Scientist: A lysine sits on a helix of our target, with hydrophobic residues and a strand close by. The target is a heavy metal-binding domain-containing protein from Leuconostoc, and the binder is a nanobody.

The target sequence: MSVNVVKDAISGIKGILGGKSNSYSEEFSKGRELALVALKSQAALLSANIIIDVCVDYNQFVNSDIMLIVVTARGTAAVIE

The starting nanobody: QVQLQESGGGLVQAGGSLRLSCAASRSIPNIDQENWYRQPPGMQRELVATILSSGRTYYADSVKGRFTISRDRARNTVYLQMNSLKPEDTGVYYCNAIELGPRPGTLYNYWGQGTQVTVSS

Predicted structure:
């Protein structure tokens, strides 16, 4: 089995905008899901069949009426044979 | 091996509608996401719409409100309903399915051959 790196760094970034009434944990879960979707879509365009070293980062910005959660998923796109 | 086949493309006047279908040759049990991409003439392939295993959908800003992605699990088919078509929507439309692989981090990517959509003014 060999691993051939196609692109060292790919990322998916998703912001989730919610109101005060939204569940805190639900918004983080939604953001993570969509960021990973974006990451996988980028890998698909590169014809990669594996993403290694996946890391997910979370940033939350809150004011009186708005909650913004920005989720960044990063990884390395590769082909294993 | 799973094969995807698009259908439903064609020539349509601006303001018209088309429904694209993407049929899979067999059920994909560990599906993660299903996507529609398009490639306008002389441009790169771009993501248009996504439906997740959860059913949540995502659309490119340029098609939001006009296009709807949906899934019929019984027929192993994903649809793209395209309304209020514009000449800018002209291109080859590709379906893509991403299945989770057996090893952590692995993915199987399935692509269709594409179907031409031409929107005349």

How do they meet?

Colleague: That lysine, Lys40, forms a salt bridge with the binder's CDR1 loop. CDR2 lies against the same helix, while CDR3 reaches the strand. All the structures come from modelling, and the effects on binding are predicted from them, not measured. Numbering runs sequentially along each chain rather than following an antibody scheme.

Scientist: Take tyrosine in place of Gln33 and leucine in place of Arg103. The CDR1 glutamine hydrogen-bonds to the target's Ser41 and Val37 backbone, and the CDR3 arginine touches its Met1.

Colleague: That is expected to hurt badly. No reliable binding arrangement emerges. Tyrosine may be too bulky for the glutamine's polar niche, but either replacement could be responsible.

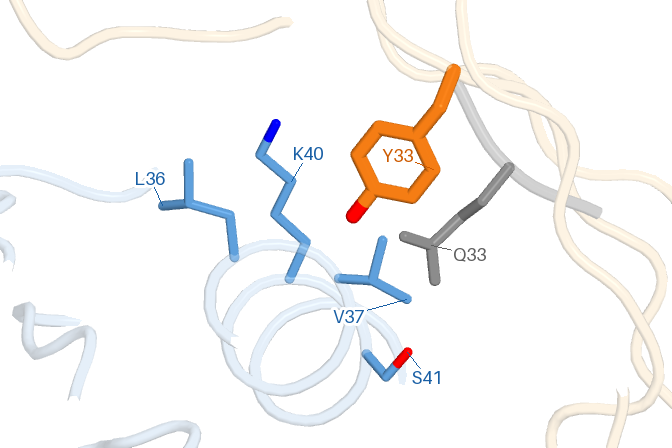
Tyrosine (orange) in place of Gln33 (gray), with target Val37, Lys40 and Ser41 (blue). In every panel, a dashed line is a polar contact in that particular model; the text counts only contacts that most of the models share.

Scientist: What about threonine in place of Ser54, which grazes target Glu33, and isoleucine in place of Thr106, which rests on target Ile50?

Colleague: Little change is expected, so the starting design remains the parent. Threonine finds no consistent partner, and isoleucine simply takes over the Ile50 contact.

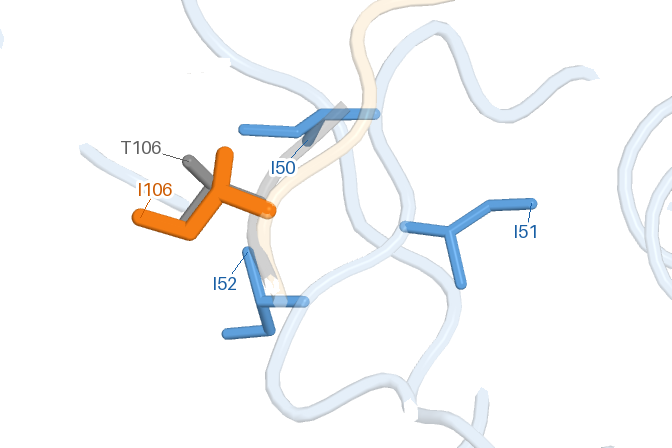
Isoleucine in place of Thr106 near target Ile50, with the old binder overlaid on the new pose.

Scientist: And methionine in place of Leu100, a CDR3 residue without lasting target contact?

Colleague: It should make no real difference and is not kept. Methionine also stays unengaged, which probably explains why.

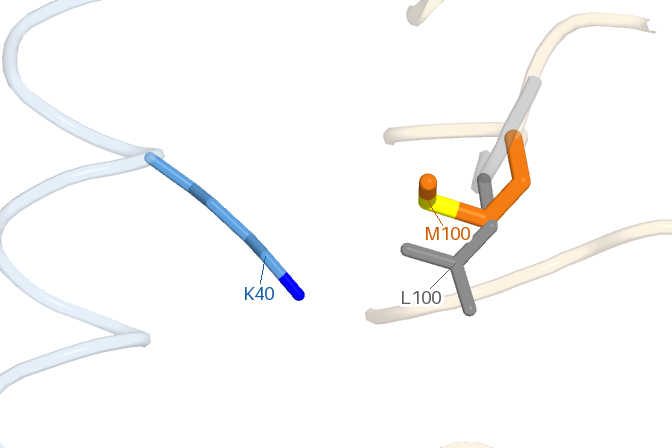
Methionine in place of Leu100, with target Lys40.

Scientist: Suppose we have methionine in place of Arg103, beside target Met1, and valine in place of Gly105, whose backbone bonds to that of target Ile51.

Colleague: This candidate is expected to hurt binding severely, and it yields no dependable pose. Valine may restrict a backbone shape that glycine allows, or losing the arginine may matter.

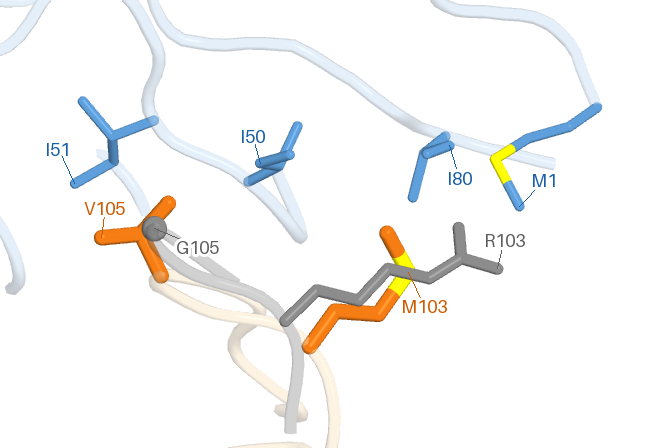
Valine in place of Gly105 and methionine in place of Arg103, with target Met1 and Ile51.

Scientist: How about glutamine in place of both Arg56 and Asn96? The CDR2 arginine forms a salt bridge with target Glu33, while the asparagine just brushes target Ala44.

Colleague: The pair is expected to hurt a great deal, leaving the parent unchanged. No trustworthy interface is available to inspect, though removing the charge opposite Glu33 is a plausible cause.

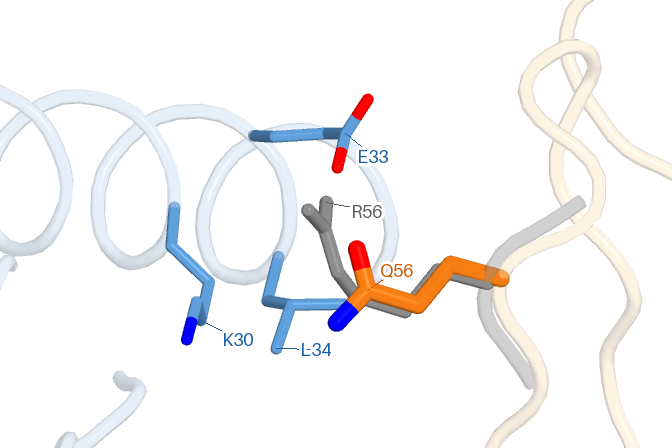
Glutamine in place of Arg56, overlaid on the earlier pose, with target Lys30, Glu33 and Leu34.

Scientist: In CDR3, Asn109 touches the target's Ala44 and hydrogen-bonds to its Ala48 backbone. What does valine in place of Asn109 do?

Colleague: It is expected to help, and this candidate becomes the parent. The pose shifts, with valine lying against target Ala44, Asn49 and Ile51 and pairing backbones with Asn49. Branched, hydrophobic valine favors an extended backbone, which may suit this strand. Binder Gln33 also moves its hydrogen bonding to Lys40.

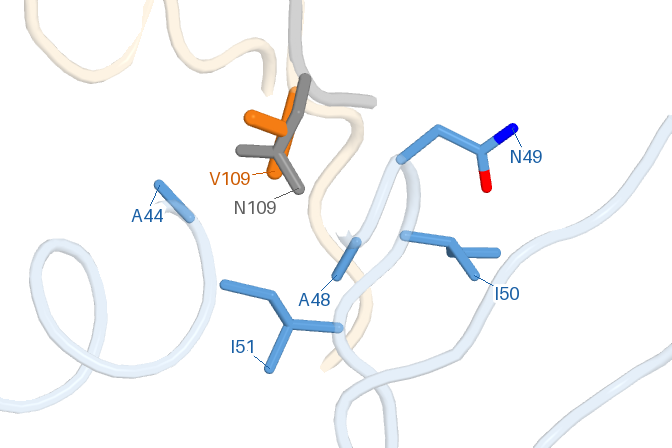
Valine in place of Asn109 near target Ala44, Asn49 and Ile51, with the old binder overlaid on the new pose.

Scientist: Consider glutamate in place of Asp32 and tryptophan in place of Ile98. Both old residues meet target Lys40, the first through a salt bridge and the second through packing.

Colleague: Together they are expected to help, and both carry forward. Glutamate keeps the bridge, while tryptophan spans target Lys40, Ala43 and Ile51. Its broad ring plausibly fills the space between helix and strand, although this candidate cannot separate the two replacements.

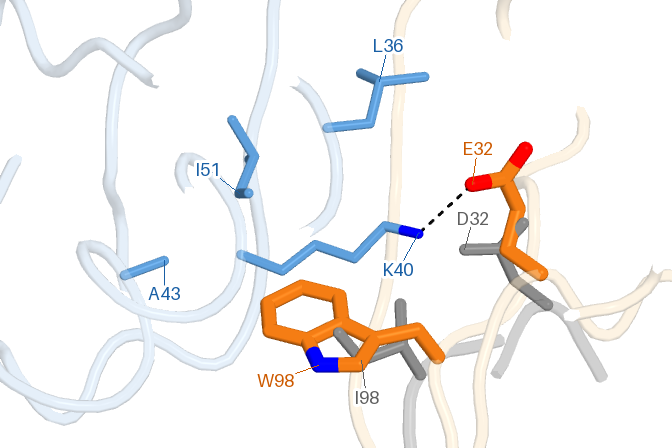
Tryptophan in place of Ile98 and glutamate in place of Asp32, with target Lys40, Ala43 and Ile51.

Scientist: What of proline in place of Glu32 and lysine in place of Arg56? The glutamate pairs with target Lys40, and the arginine now bridges target Glu26 and Glu33.

Colleague: They are expected to hurt and are dropped. Proline scarcely reaches Lys40, lysine pairs only with Glu33, and binder Trp98 loses target Ala43. Reduced charge pairing is a likely contributor.

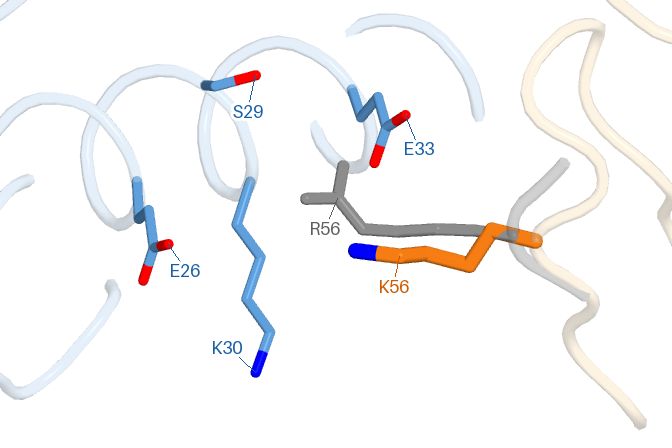
Lysine in place of Arg56, with target Glu26 and Glu33.

Scientist: Now take arginine in place of Gly105 and isoleucine in place of Val109. In this parent, the glycine's backbone bonds to target Asp53 and Val54, and the valine's to target Asn49.

Colleague: Predicted binding stays about level, so the parent stands. The backbone bonds survive, and arginine adds a salt bridge to Asp53. The contacts don't explain why that brings no net gain.

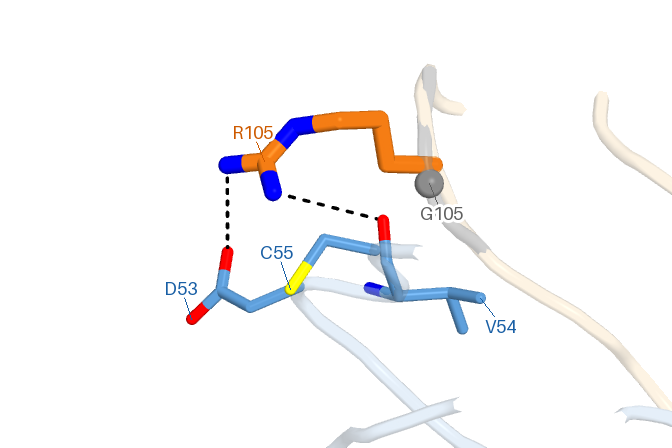
Arginine in place of Gly105, with target Asp53 and Val54.

Scientist: And leucine in place of Tyr58, with glutamine in place of Tyr108? The CDR2 tyrosine leans on target Leu34, the CDR3 one on target Ile50 and Ile80.

Colleague: That combination is expected to help and gives the new parent. Leucine meets both Leu34 and Val37 on the target helix, while glutamine only skims Asn49, Ile50 and Ile80. Binder Leu107 also gains target Val54. Better hydrophobic fit may outweigh the lost ring contacts, but neither replacement can take sole credit.

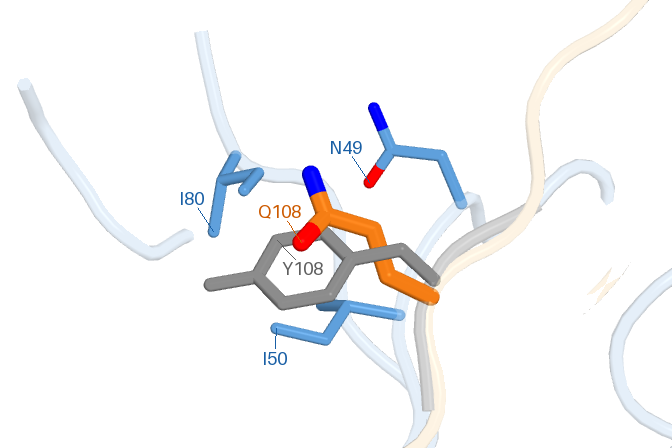
Glutamine in place of Tyr108, with target Asn49, Ile50 and Ile80.

Scientist: What happens with serine in place of Leu52 and phenylalanine in place of Leu107? The first leucine covers target Glu33 and Val37, the second target Lys40, Ile51 and Val54.

Colleague: These are expected to hurt, so neither stays. Serine hydrogen-bonds to Glu33 but leaves Val37, as does binder Leu58. Phenylalanine retains the backbone bond to Ile51 but trades packing there for target Leu36. Either hydrophobic loss could matter.

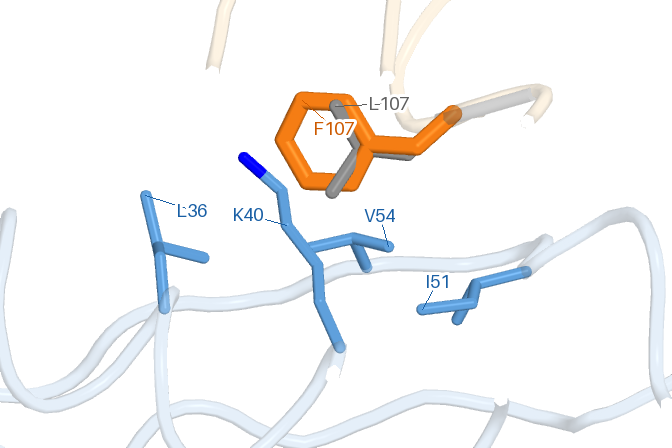
Phenylalanine in place of Leu107, with target Leu36, Lys40, Ile51 and Val54.

Scientist: How does asparagine in place of Leu52 fare alone, at that same patch of target Glu33 and Val37?

Colleague: It is expected to hurt as well. Asparagine touches and hydrogen-bonds to Glu33 but gives up Val37. Binder Gln33 also leaves Val37, and binder Ser54 loses its bond to Glu33, so the cost may lie in unsettling the neighbors.

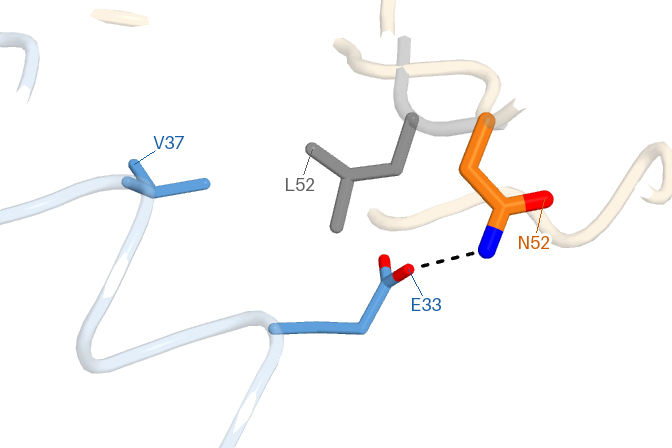
Asparagine in place of Leu52, with target Glu33 and Val37.

Scientist: What about aspartate in place of Glu32, the salt-bridge partner of target Lys40?

Colleague: The expected effect is neutral, and glutamate stays. Either acid makes the bridge, which suggests that tryptophan supplied the gain when Glu32 and Trp98 arrived together.

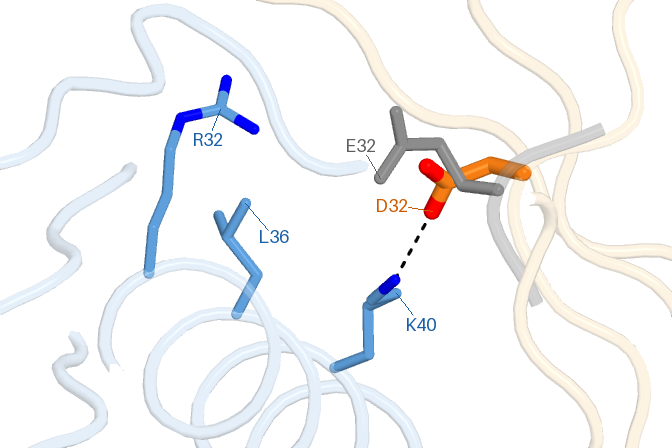
Aspartate in place of Glu32, with target Arg32, Leu36 and Lys40.

Scientist: Then isoleucine in place of Trp98 and tyrosine in place of Gln108? The tryptophan contacts target Lys40, Ala43 and Ile51, while the glutamine hardly touches the strands.

Colleague: Restoring those residues is expected to hurt greatly. Isoleucine reaches only Lys40, tyrosine regains target Ile50, and binder Glu32 loses its salt bridge. Losing the link between helix and strand is a likely cause, though tyrosine may contribute.

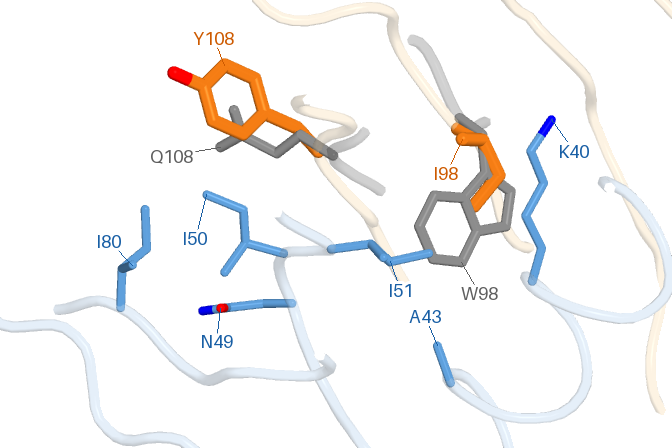
Isoleucine in place of Trp98 and tyrosine in place of Gln108, with target Lys40, Ala43, Ile50 and Ile51.

Scientist: And threonine in place of Leu52, over target Glu33 and Val37?

Colleague: Binding is predicted to be much the same, and leucine remains. Like asparagine, threonine touches and hydrogen-bonds to Glu33 without reaching Val37. Unlike the serine and asparagine candidates, this one preserves the surrounding contacts, which may be why it is tolerated.

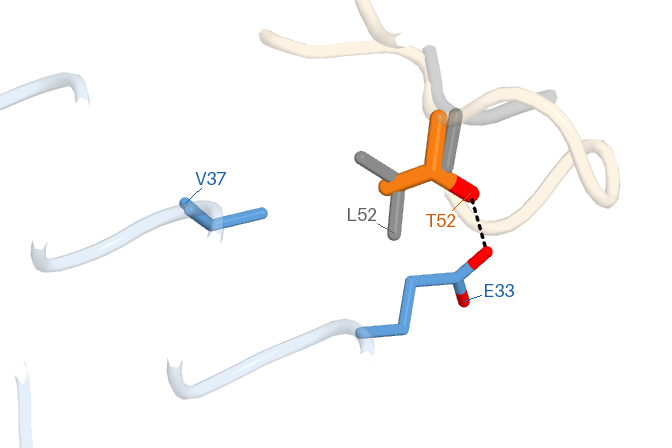
Threonine in place of Leu52, with target Glu33 and Val37.

Scientist: What does tyrosine in place of Trp98 do, where the ring meets target Lys40, Ala43 and Ile51?

Colleague: That replacement alone is expected to hurt severely. Tyrosine still touches Lys40 and Ile51, and hydrogen-bonds to the Lys40 backbone, but it misses Ala43. Binder Leu107 also loses target Val54. Tryptophan's size and shape seem to matter beyond its being aromatic.

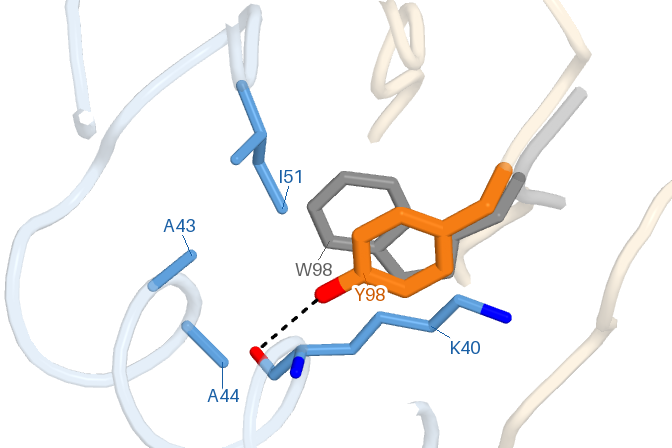
Tyrosine in place of Trp98, with target Lys40, Ala43 and Ile51.

Scientist: Which design comes out best overall?

Colleague: The one carrying Glu32, Leu58, Trp98, Gln108 and Val109. It is predicted to bind far better than the start, with a confidently modelled interface.

Its sequence: QVQLQESGGGLVQAGGSLRLSCAASRSIPNIEQENWYRQPPGMQRELVATILSSGRTLYADSVKGRFTISRDRARNTVYLQMNSLKPEDTGVYYCNAWELGPRPGTLQVYWGQGTQVTVSS

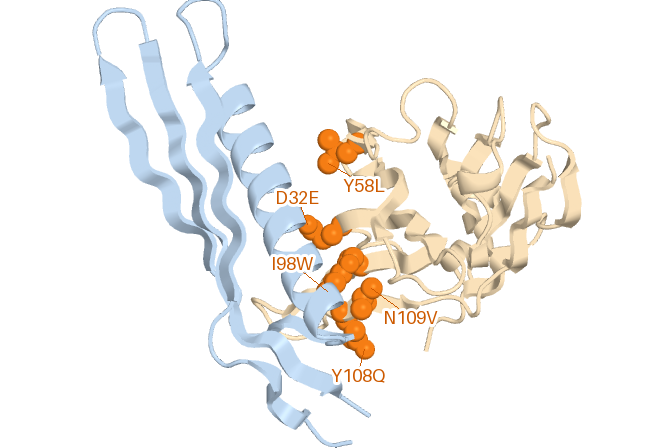
The final complex, with the target pale blue, the binder pale orange and the changed side chains as orange spheres.

Scientist: So what does this target want from a binder?

Colleague: The predictions favor tryptophan at binder position 98, spanning target Lys40, Ala43 and Ile51, and either acid at 32 to pair with Lys40. They favor a CDR3 that bonds backbone to backbone along the target strand through 105, 107 and 109, with leucine at 107 and a branched hydrophobic residue at 109. In CDR2, they favor leucine or threonine at 52, arginine at 56 facing target Glu33, and leucine at 58 over target Leu34 and Val37.

They argue against tyrosine at 98 and asparagine at 52. Isoleucine at 98, proline at 32, phenylalanine at 107, valine at 105 and replacements of binder Gln33, Arg56, Asn96 or Arg103 also deserve caution, though that evidence comes only from paired replacements.